# Substitutions in a minibinder against a polyketide cyclase / dehydrase

The target is an Alphaproteobacteria protein annotated as polyketide cyclase / dehydrase and lipid transport, or possibly one domain of it.

Target sequence: MAYSRASVTAKVGAPADKVWEHIGSFANIKAITQGALASCDVDKTGTIRKLRVKGVKGVITERLIKYDSQTHTQIYAIIDKPNNIVPFVNYTATIKVKASTARSSTIVWSSRFEPKKGQTPEGCREFAHGIYDLGIGGVKKRLGLTKPKKKAAAKKKAPAKAKAKAKAKPKAKARAKKI

Starting minibinder: EEMTLDQDFGVYKIRLMGKFIRYLDEVDDLSPEEREKELKEFRKTIEKLMKEFEKIKKKFAKK

Predicted starting complex, target first:
Amino acid sequence: MAYSRASVTAKVGAPADKVWEHIGSFANIKAITQGALASCDVDKTGTIRKLRVKGVKGVITERLIKYDSQTHTQIYAIIDKPNNIVPFVNYTATIKVKASTARSSTIVWSSRFEPKKGQTPEGCREFAHGIYDLGIGGVKKRLGLTKPKKKAAAKKKAPAKAKAKAKAKPKAKARAKKI
Amino acid sequence: EEMTLDQDFGVYKIRLMGKFIRYLDEVDDLSPEEREKELKEFRKTIEKLMKEFEKIKKKFAKK
Repeated sequence: MAYSRASVTAKVGAPADKVWEHIGSFANIKAITQGALASCDVDKTGTIRKLRVKGVKGVITERLIKYDSQTHTQIYAIIDKPNNIVPFVNYTATIKVKASTARSSTIVWSSRFEPKKGQTPEGCREFAHGIYDLGIGGVKKRLGLTKPKKKAAAKKKAPAKAKAKAKAKPKAKARAKKI
Repeated sequence: EEMTLDQDFGVYKIRLMGKFIRYLDEVDDLSPEEREKELKEFRKTIEKLMKEFEKIKKKFAKK
């Protein structure tokens, strides 16, 4: 019972069900990793996924333990294997999305694990936090919540710049990414 | 259980990848003052990762 723990809490300016569509998808997790995953292969039952990290030898195999769309809760574990590319064993994680308002929500991504020999709880926690921050950032990107501020602050001098993805420009901030 | 050299290298690569992706995404939205602060923090992070790399390199050289 000497578990170490990690947790990240992040506010997202989107409804909980929209956030859940992205961060709650066990099968489509690659979509929020901002290019870090080379592949995510899911078995026929949808409960086992095999992840390959771009530029990294090996496979991380994970099992879906719980998926509850009514409470926006997912629990998953890493299947321990001798060649795993993680600094811990007995890793179990929970992803929960809580509605804050009708248009905003909070992601809580937490885990428990045991550091491998020679690893510190702090080092393992930092490893886990890095993965969670990466995924949460990916959710915000897919929801269009990380638009460049220079687009919002700078006056549009040349209307031609907006041709490729143009909508009628609203008075408010444009959320489209510049190409 | 103790991590092998391949596992140490894999873990290091994942940490590095995560730090670079996060930094590249965040710096575009910053004011010049905020950017300078983030560059200092990123430099500290890189120094820490370089120390970890040297530890791995020493393990690799020992076989």

All structures and binding effects described here are predicted by computation, and none has been measured in the laboratory.

1. The first design makes the substitution G10L in the binder's first helix, where glycine only grazes target V56. Predicted binding is reduced, and the parent sequence is kept. The variant has no reliable pose, so its contacts are unknown, but the helix may lie too close to the target here to admit a leucine.

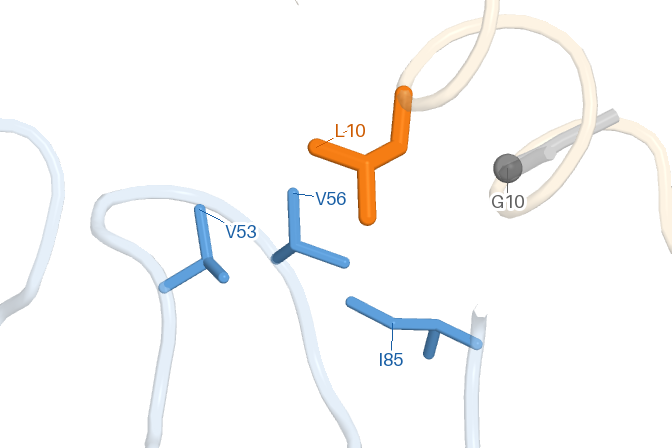
G10L near target V53, V56 and I85, with the old side chain in gray, the new one in orange and target residues in blue. The close-ups each come from a single predicted structure, whose polar contacts are dashed; the description keeps to bonds found in a majority of the models.

2. I21V shortens a side chain that rests against target Q34 and L134. Predicted binding is essentially unchanged, so isoleucine stays. Valine keeps the contact with target L134 but no longer reaches Q34, which suggests that the hydrophobic contact with the leucine is the more useful one.

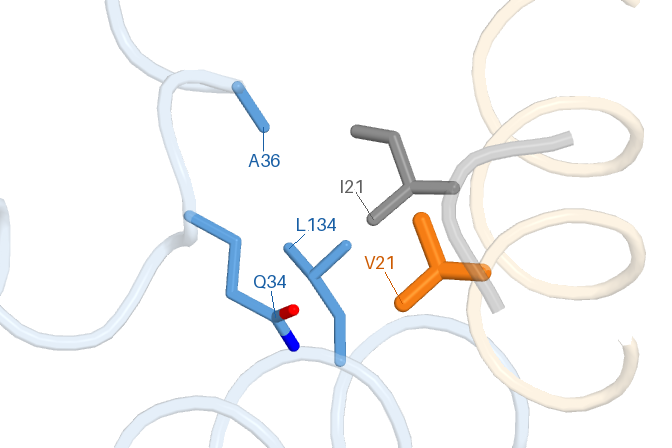
I21V with target Q34, A36 and L134.

3. M3E/D8N alters M3, which lies against target P87, K116 and Q119, and D8, at the edge of contact with target Q119. The result is a predicted loss, and neither is kept. No dependable pose emerges. Putting a carboxylate where methionine covered a proline could be costly, although the two substitutions cannot be separated.

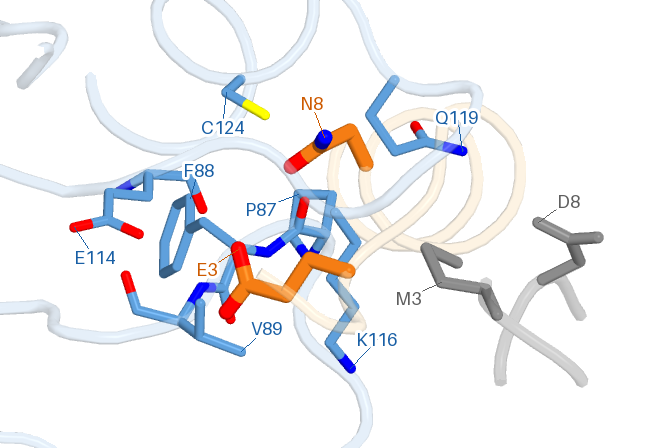
M3E/D8N laid onto the earlier pose, near target P87, K116 and Q119.

4. In E1Y/V11L, the original E1 makes a backbone-to-backbone hydrogen bond with target K117, and V11 nestles among target I85, V86, P87 and F127. Predicted binding is reduced and the pair is dropped. The binder's placement becomes uncertain. Leucine may fit poorly in a site that suits the compact valine, but the tyrosine could also be responsible.

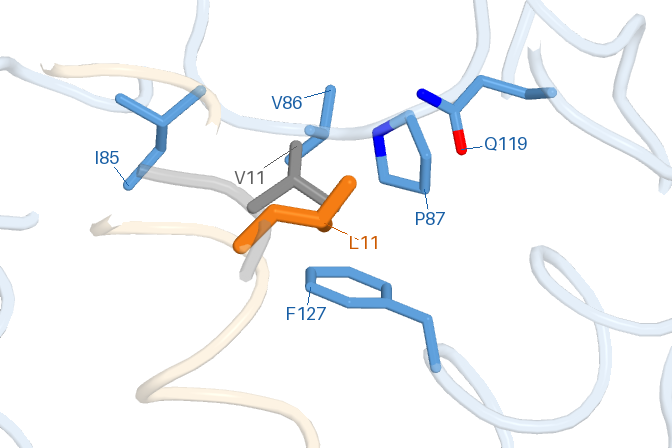
V11L among target I85, V86, P87 and F127.

5. Q7Y replaces a glutamine that hydrogen-bonds to the backbone of target P82 and N84 and leans on N83 and N84. This gives a predicted loss, so Q7 remains. The model settles on no clear pose. A small, flexible amide is well suited to satisfying exposed loop backbone, and a bulky ring probably cannot reproduce that geometry.

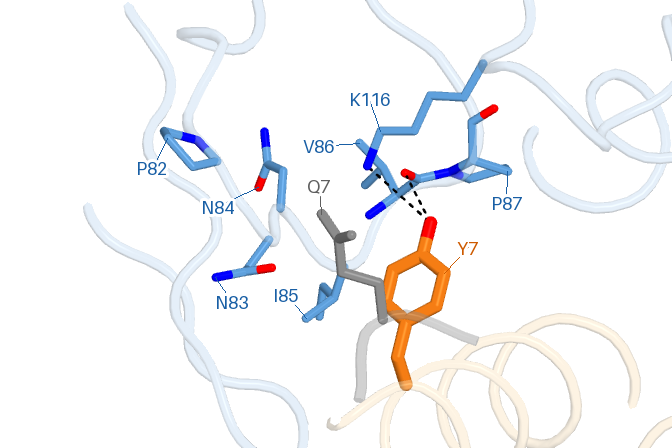
Q7Y beside the target loop from P82 to P87.

6. R22E reverses the charge of a residue that forms a salt bridge with target D133. Predicted binding is reduced, and the parent sequence stands. There is no trustworthy pose to inspect, but a glutamate facing that aspartate would be expected to turn attraction into repulsion.

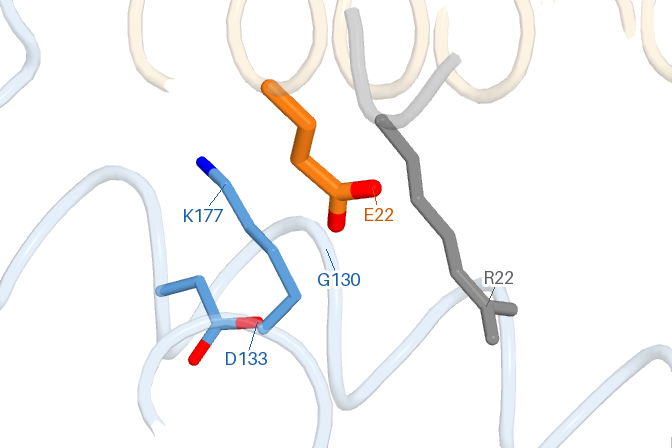
R22E with target G130, D133 and K177.

7. D8H changes the aspartate that just brushes target Q119. The predicted gain is large, and this design becomes the parent sequence. Histidine makes the same marginal contact, while binder Q7 loses its packing against target N83 and N84, so the contacts do not explain the improvement. Nor is removing the negative charge an established explanation, since D8N also did that, albeit alongside M3E.

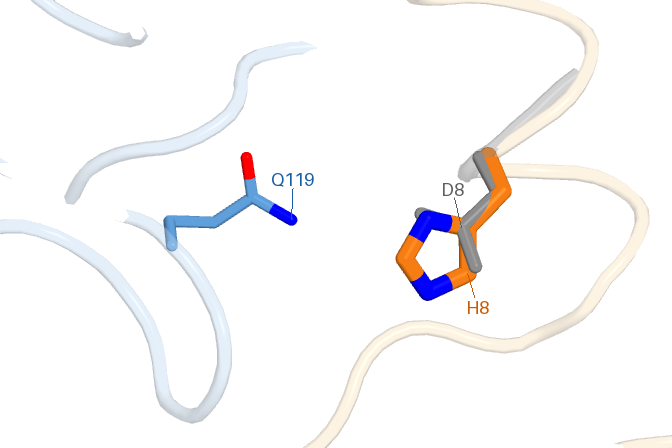
D8H next to target Q119.

8. G18M/D25N combines a substitution at G18, which has no persistent target contact, with one at D25, which forms a salt bridge with target K141. Predicted binding is greatly improved, and both are carried forward. M18 now lies against target F127, G130 and I131, while N25 hydrogen-bonds to target Q34 and K141. Binder E1 also picks up contact with target K116. Methionine plausibly covers a vacant hydrophobic patch and favors the helix more than glycine does, and the amide offers both a donor and an acceptor. Either substitution, or both, could account for the gain.

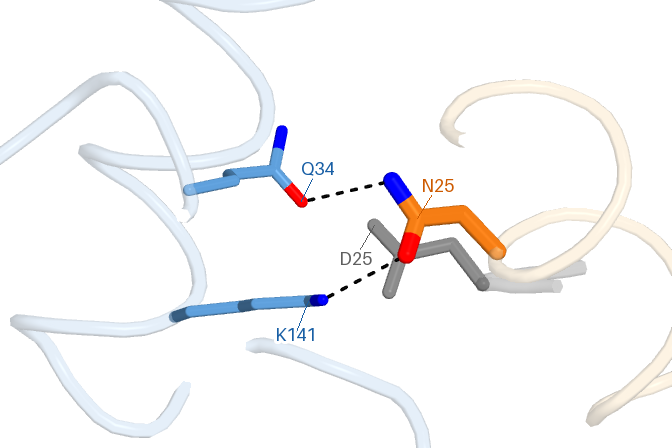
D25N with target Q34 and K141.

9. R15Q/D28Y involves R15, which lies on target F127 and hydrogen-bonds to the backbone of G123, and D28, a loop residue skimming target K149. There is no appreciable predicted change, and the parent sequence is retained. In a shifted pose, Q15 keeps the contact with target F127 but not the hydrogen bond, and Y28 only grazes target K147 and K149. Binder E1, V11 and D29 lose contact with target K116, P87 and K147, respectively. The arginine's hydrogen bond seems dispensable, at least in this combination.

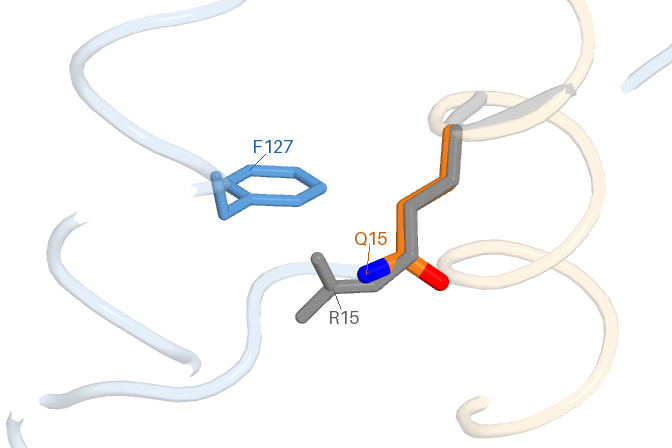
R15Q near target F127, with the old binder laid onto the new pose.

10. E1S/I14L changes E1, now resting on target K116, and I14, which sits among target V53, V56, I85 and F127. Predicted binding stays about level, and neither is adopted. Serine makes only glancing contact with target K116 and K117. Leucine holds on to target V53 and F127 but gives up V56 and I85, so it appears tolerated here despite covering the patch less fully.

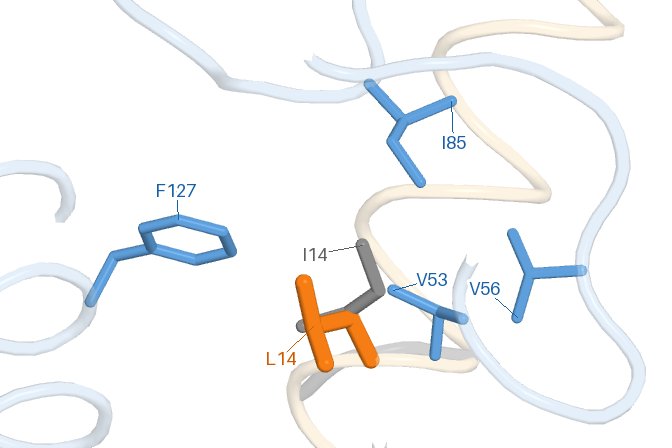
I14L among target V53, V56, I85 and F127.

11. E1D/E54D shortens two acidic side chains, E1 against target K116 and E54 in the second helix, which has no lasting target contact. Predicted binding is effectively unchanged, leaving the parent sequence in place. D1 makes a backbone-to-backbone hydrogen bond with target K117, and D54 stays out of the interface. Both substitutions preserve charge, which may be why they matter so little together.

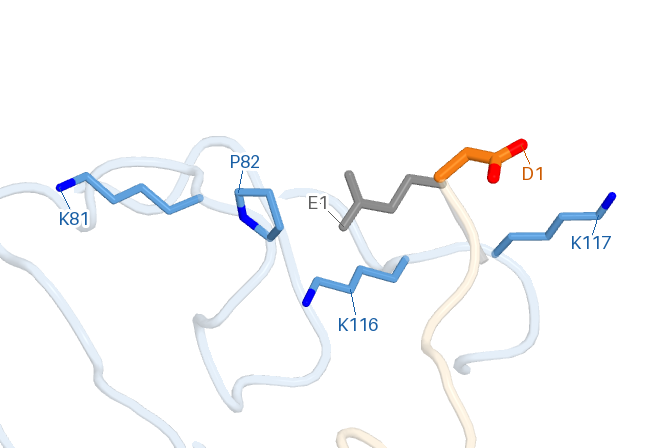
E1D near target K81, P82, K116 and K117.

12. E1W/K13W puts tryptophans in place of E1, on target K116, and K13, which lies along target V56 and hydrogen-bonds to the backbone of G55. A large predicted loss follows, and the design is set aside. W1 contacts target D80, K81, P82 and V89 and bonds to the K117 backbone, but W13 loses the hydrogen bond and hardly reaches target V56. The pose moves, bringing binder R43 close to the similarly charged target K54 and separating binder D29 from target K147. The lost lysine anchor and the repulsion may outweigh the new packing, though neither tryptophan is tested alone.

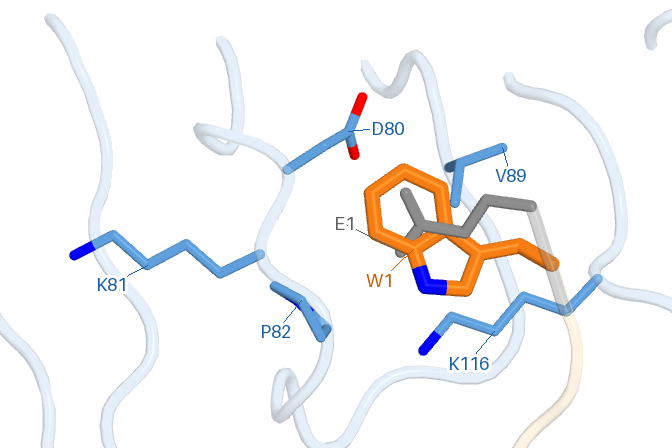
E1W with target D80, K81, P82, V89 and K116.

13. R15H/K19N replaces R15, with its contacts to target G123 and F127, and K19, which forms a salt bridge with target E126. Predicted binding is reduced, so both basic residues stay. H15 still touches target F127 but lacks the hydrogen bond, and N19 has no stable contact. Binder E1 and V11 also slip off target K116 and P87. Since design 9 tolerated losing the hydrogen bond, the cost may come from giving up the salt bridge as well, or from the fit of the histidine.

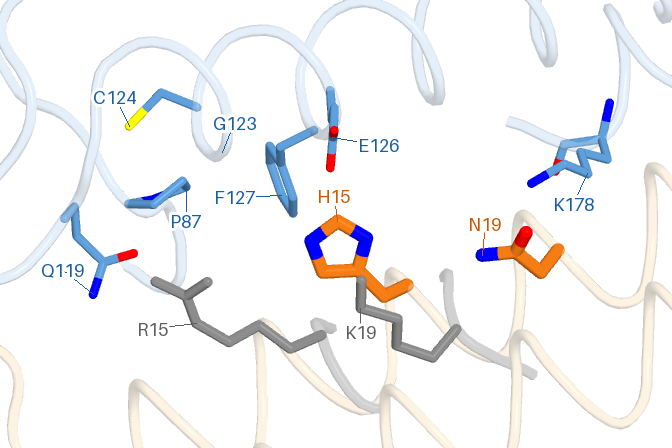
R15H/K19N near target G123, E126 and F127.

14. M18W enlarges the residue that covers target F127, G130 and I131. Predicted binding is sharply reduced, and methionine is kept. Tryptophan retains target G130 and I131 and reaches A36 and L134, but leaves F127. Binder I21 and N25 gain packing on target A36 and K141, while D29 loses target K147. The rigid indole probably cannot follow this surface as methionine does, and the added contacts do not compensate.

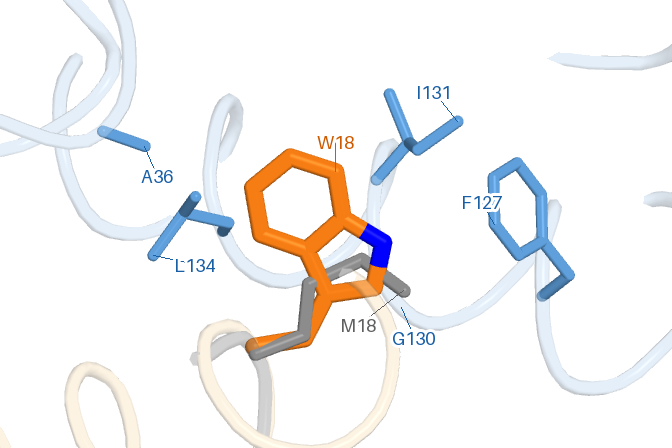
M18W among target A36, F127, G130, I131 and L134.

15. I14L/L30M pairs a substitution at I14, in the patch of target V53, V56, I85 and F127, with one at L30, a loop residue without regular target contact. The outcome is a predicted loss, and the parent sequence is unaltered. L14 again keeps only target V53 and F127, M30 remains off the interface, and the pose shifts, with binder E1 leaving target K116. I14L was tolerated alongside E1S, so its reduced coverage is an incomplete explanation, and the accompanying substitution may matter.

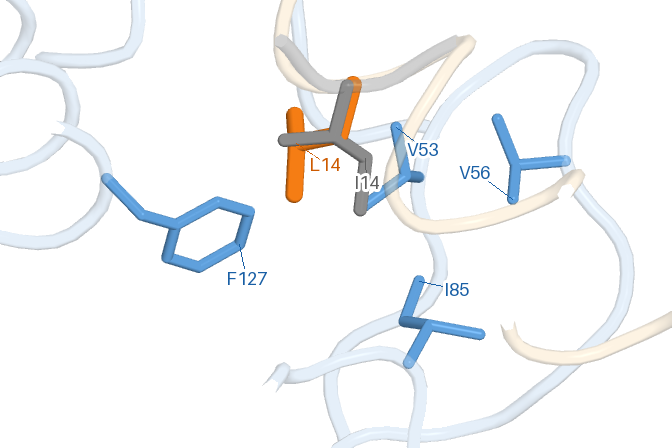
I14L with target V53, V56, I85 and F127.

16. K19H/D28N alters K19, the salt-bridge partner of target E126, and D28, which lightly touches target K149. Predicted binding is much the same, and the pair is not taken up. H19 only brushes target E126, N28 grazes target K177, and binder D29 loses contact with target K147. The salt bridge therefore looks nonessential here, and its loss is unlikely to be the whole explanation for design 13.

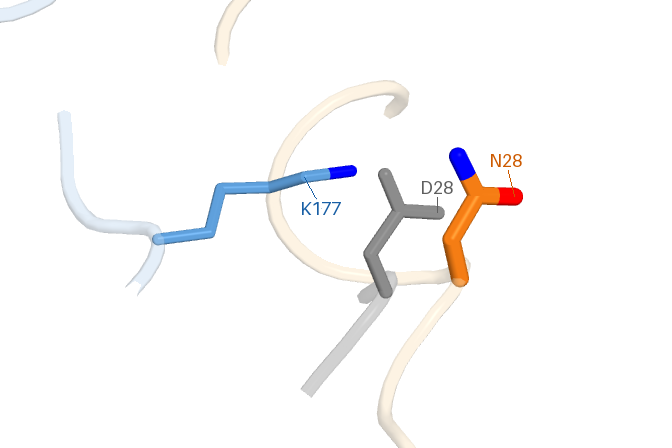
D28N near target K177.

17. E1D/L30K changes E1, which rests on target K116, and L30, which has no consistent contact. Predicted binding is improved, and this becomes the parent sequence. D1 both lies against target K116 and hydrogen-bonds to the backbone of K117, while K30 stays clear of the target. The extra bond may help, but E1D brought no gain when paired with E54D. Lysine might suit the binder's loop better than leucine, though the contacts do not settle which substitution matters.

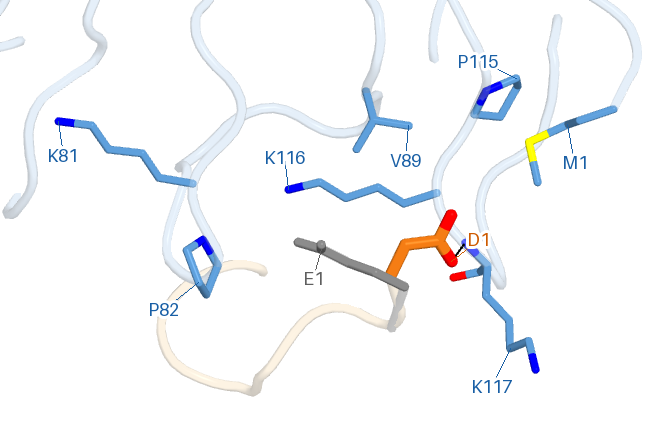
E1D near target P82, P115, K116 and K117.

Design 17 is the best overall, carrying E1D/D8H/G18M/D25N/L30K. It shows a large predicted gain over the start, and its interface is modelled with confidence.

Final sequence: DEMTLDQHFGVYKIRLMMKFIRYLNEVDDKSPEEREKELKEFRKTIEKLMKEFEKIKKKFAKK

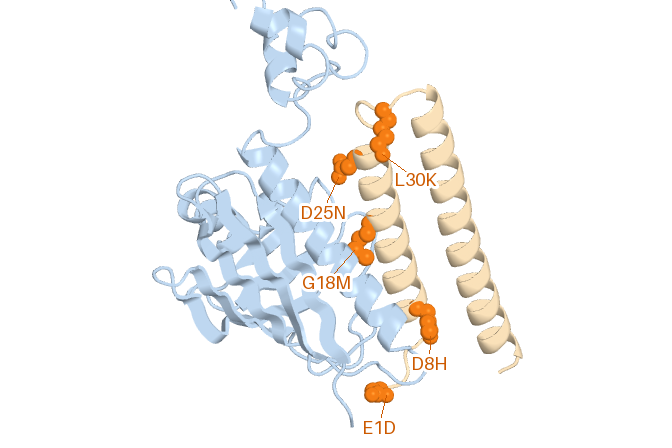
The final complex, with the target in pale blue, the binder in pale orange and side chains that differ from the start as orange spheres.

For this target, the predictions favor a helix presenting small to medium hydrophobic side chains to the surface around target F127. Binder V11 meets target I85, V86 and F127, and I14 extends this to V53 and V56. Binder M17 covers target A36, V53 and K54, and I21 meets Q34 and L134, with valine tolerated. At binder position 18, flexible methionine against target F127, G130 and I131 is strongly preferred to tryptophan.

Around that core, the predictions favor polar side chains that reach the target's backbone, notably binder Q7 at target P82 and N84, and binder K13 at target G55. Binder R15 bonds to target G123, although glutamine may serve at that position. Binder N25, which arrived with M18, links target Q34 and K141, and the binder's first three residues lie along target K116, K117 and Q119. Histidine at position 8 is strongly favored for reasons the contacts do not reveal, while D1 and K30 are supported only as a pair.

The predictions argue against leucine at binder position 10, aromatic bulk at 7 and 18, and an acid at 22 near target D133. They also disfavor M3E, V11L and K13W, less certainly because each came with another substitution. Throughout, preserving the fit of the helix appears to matter more than adding contacts with large side chains.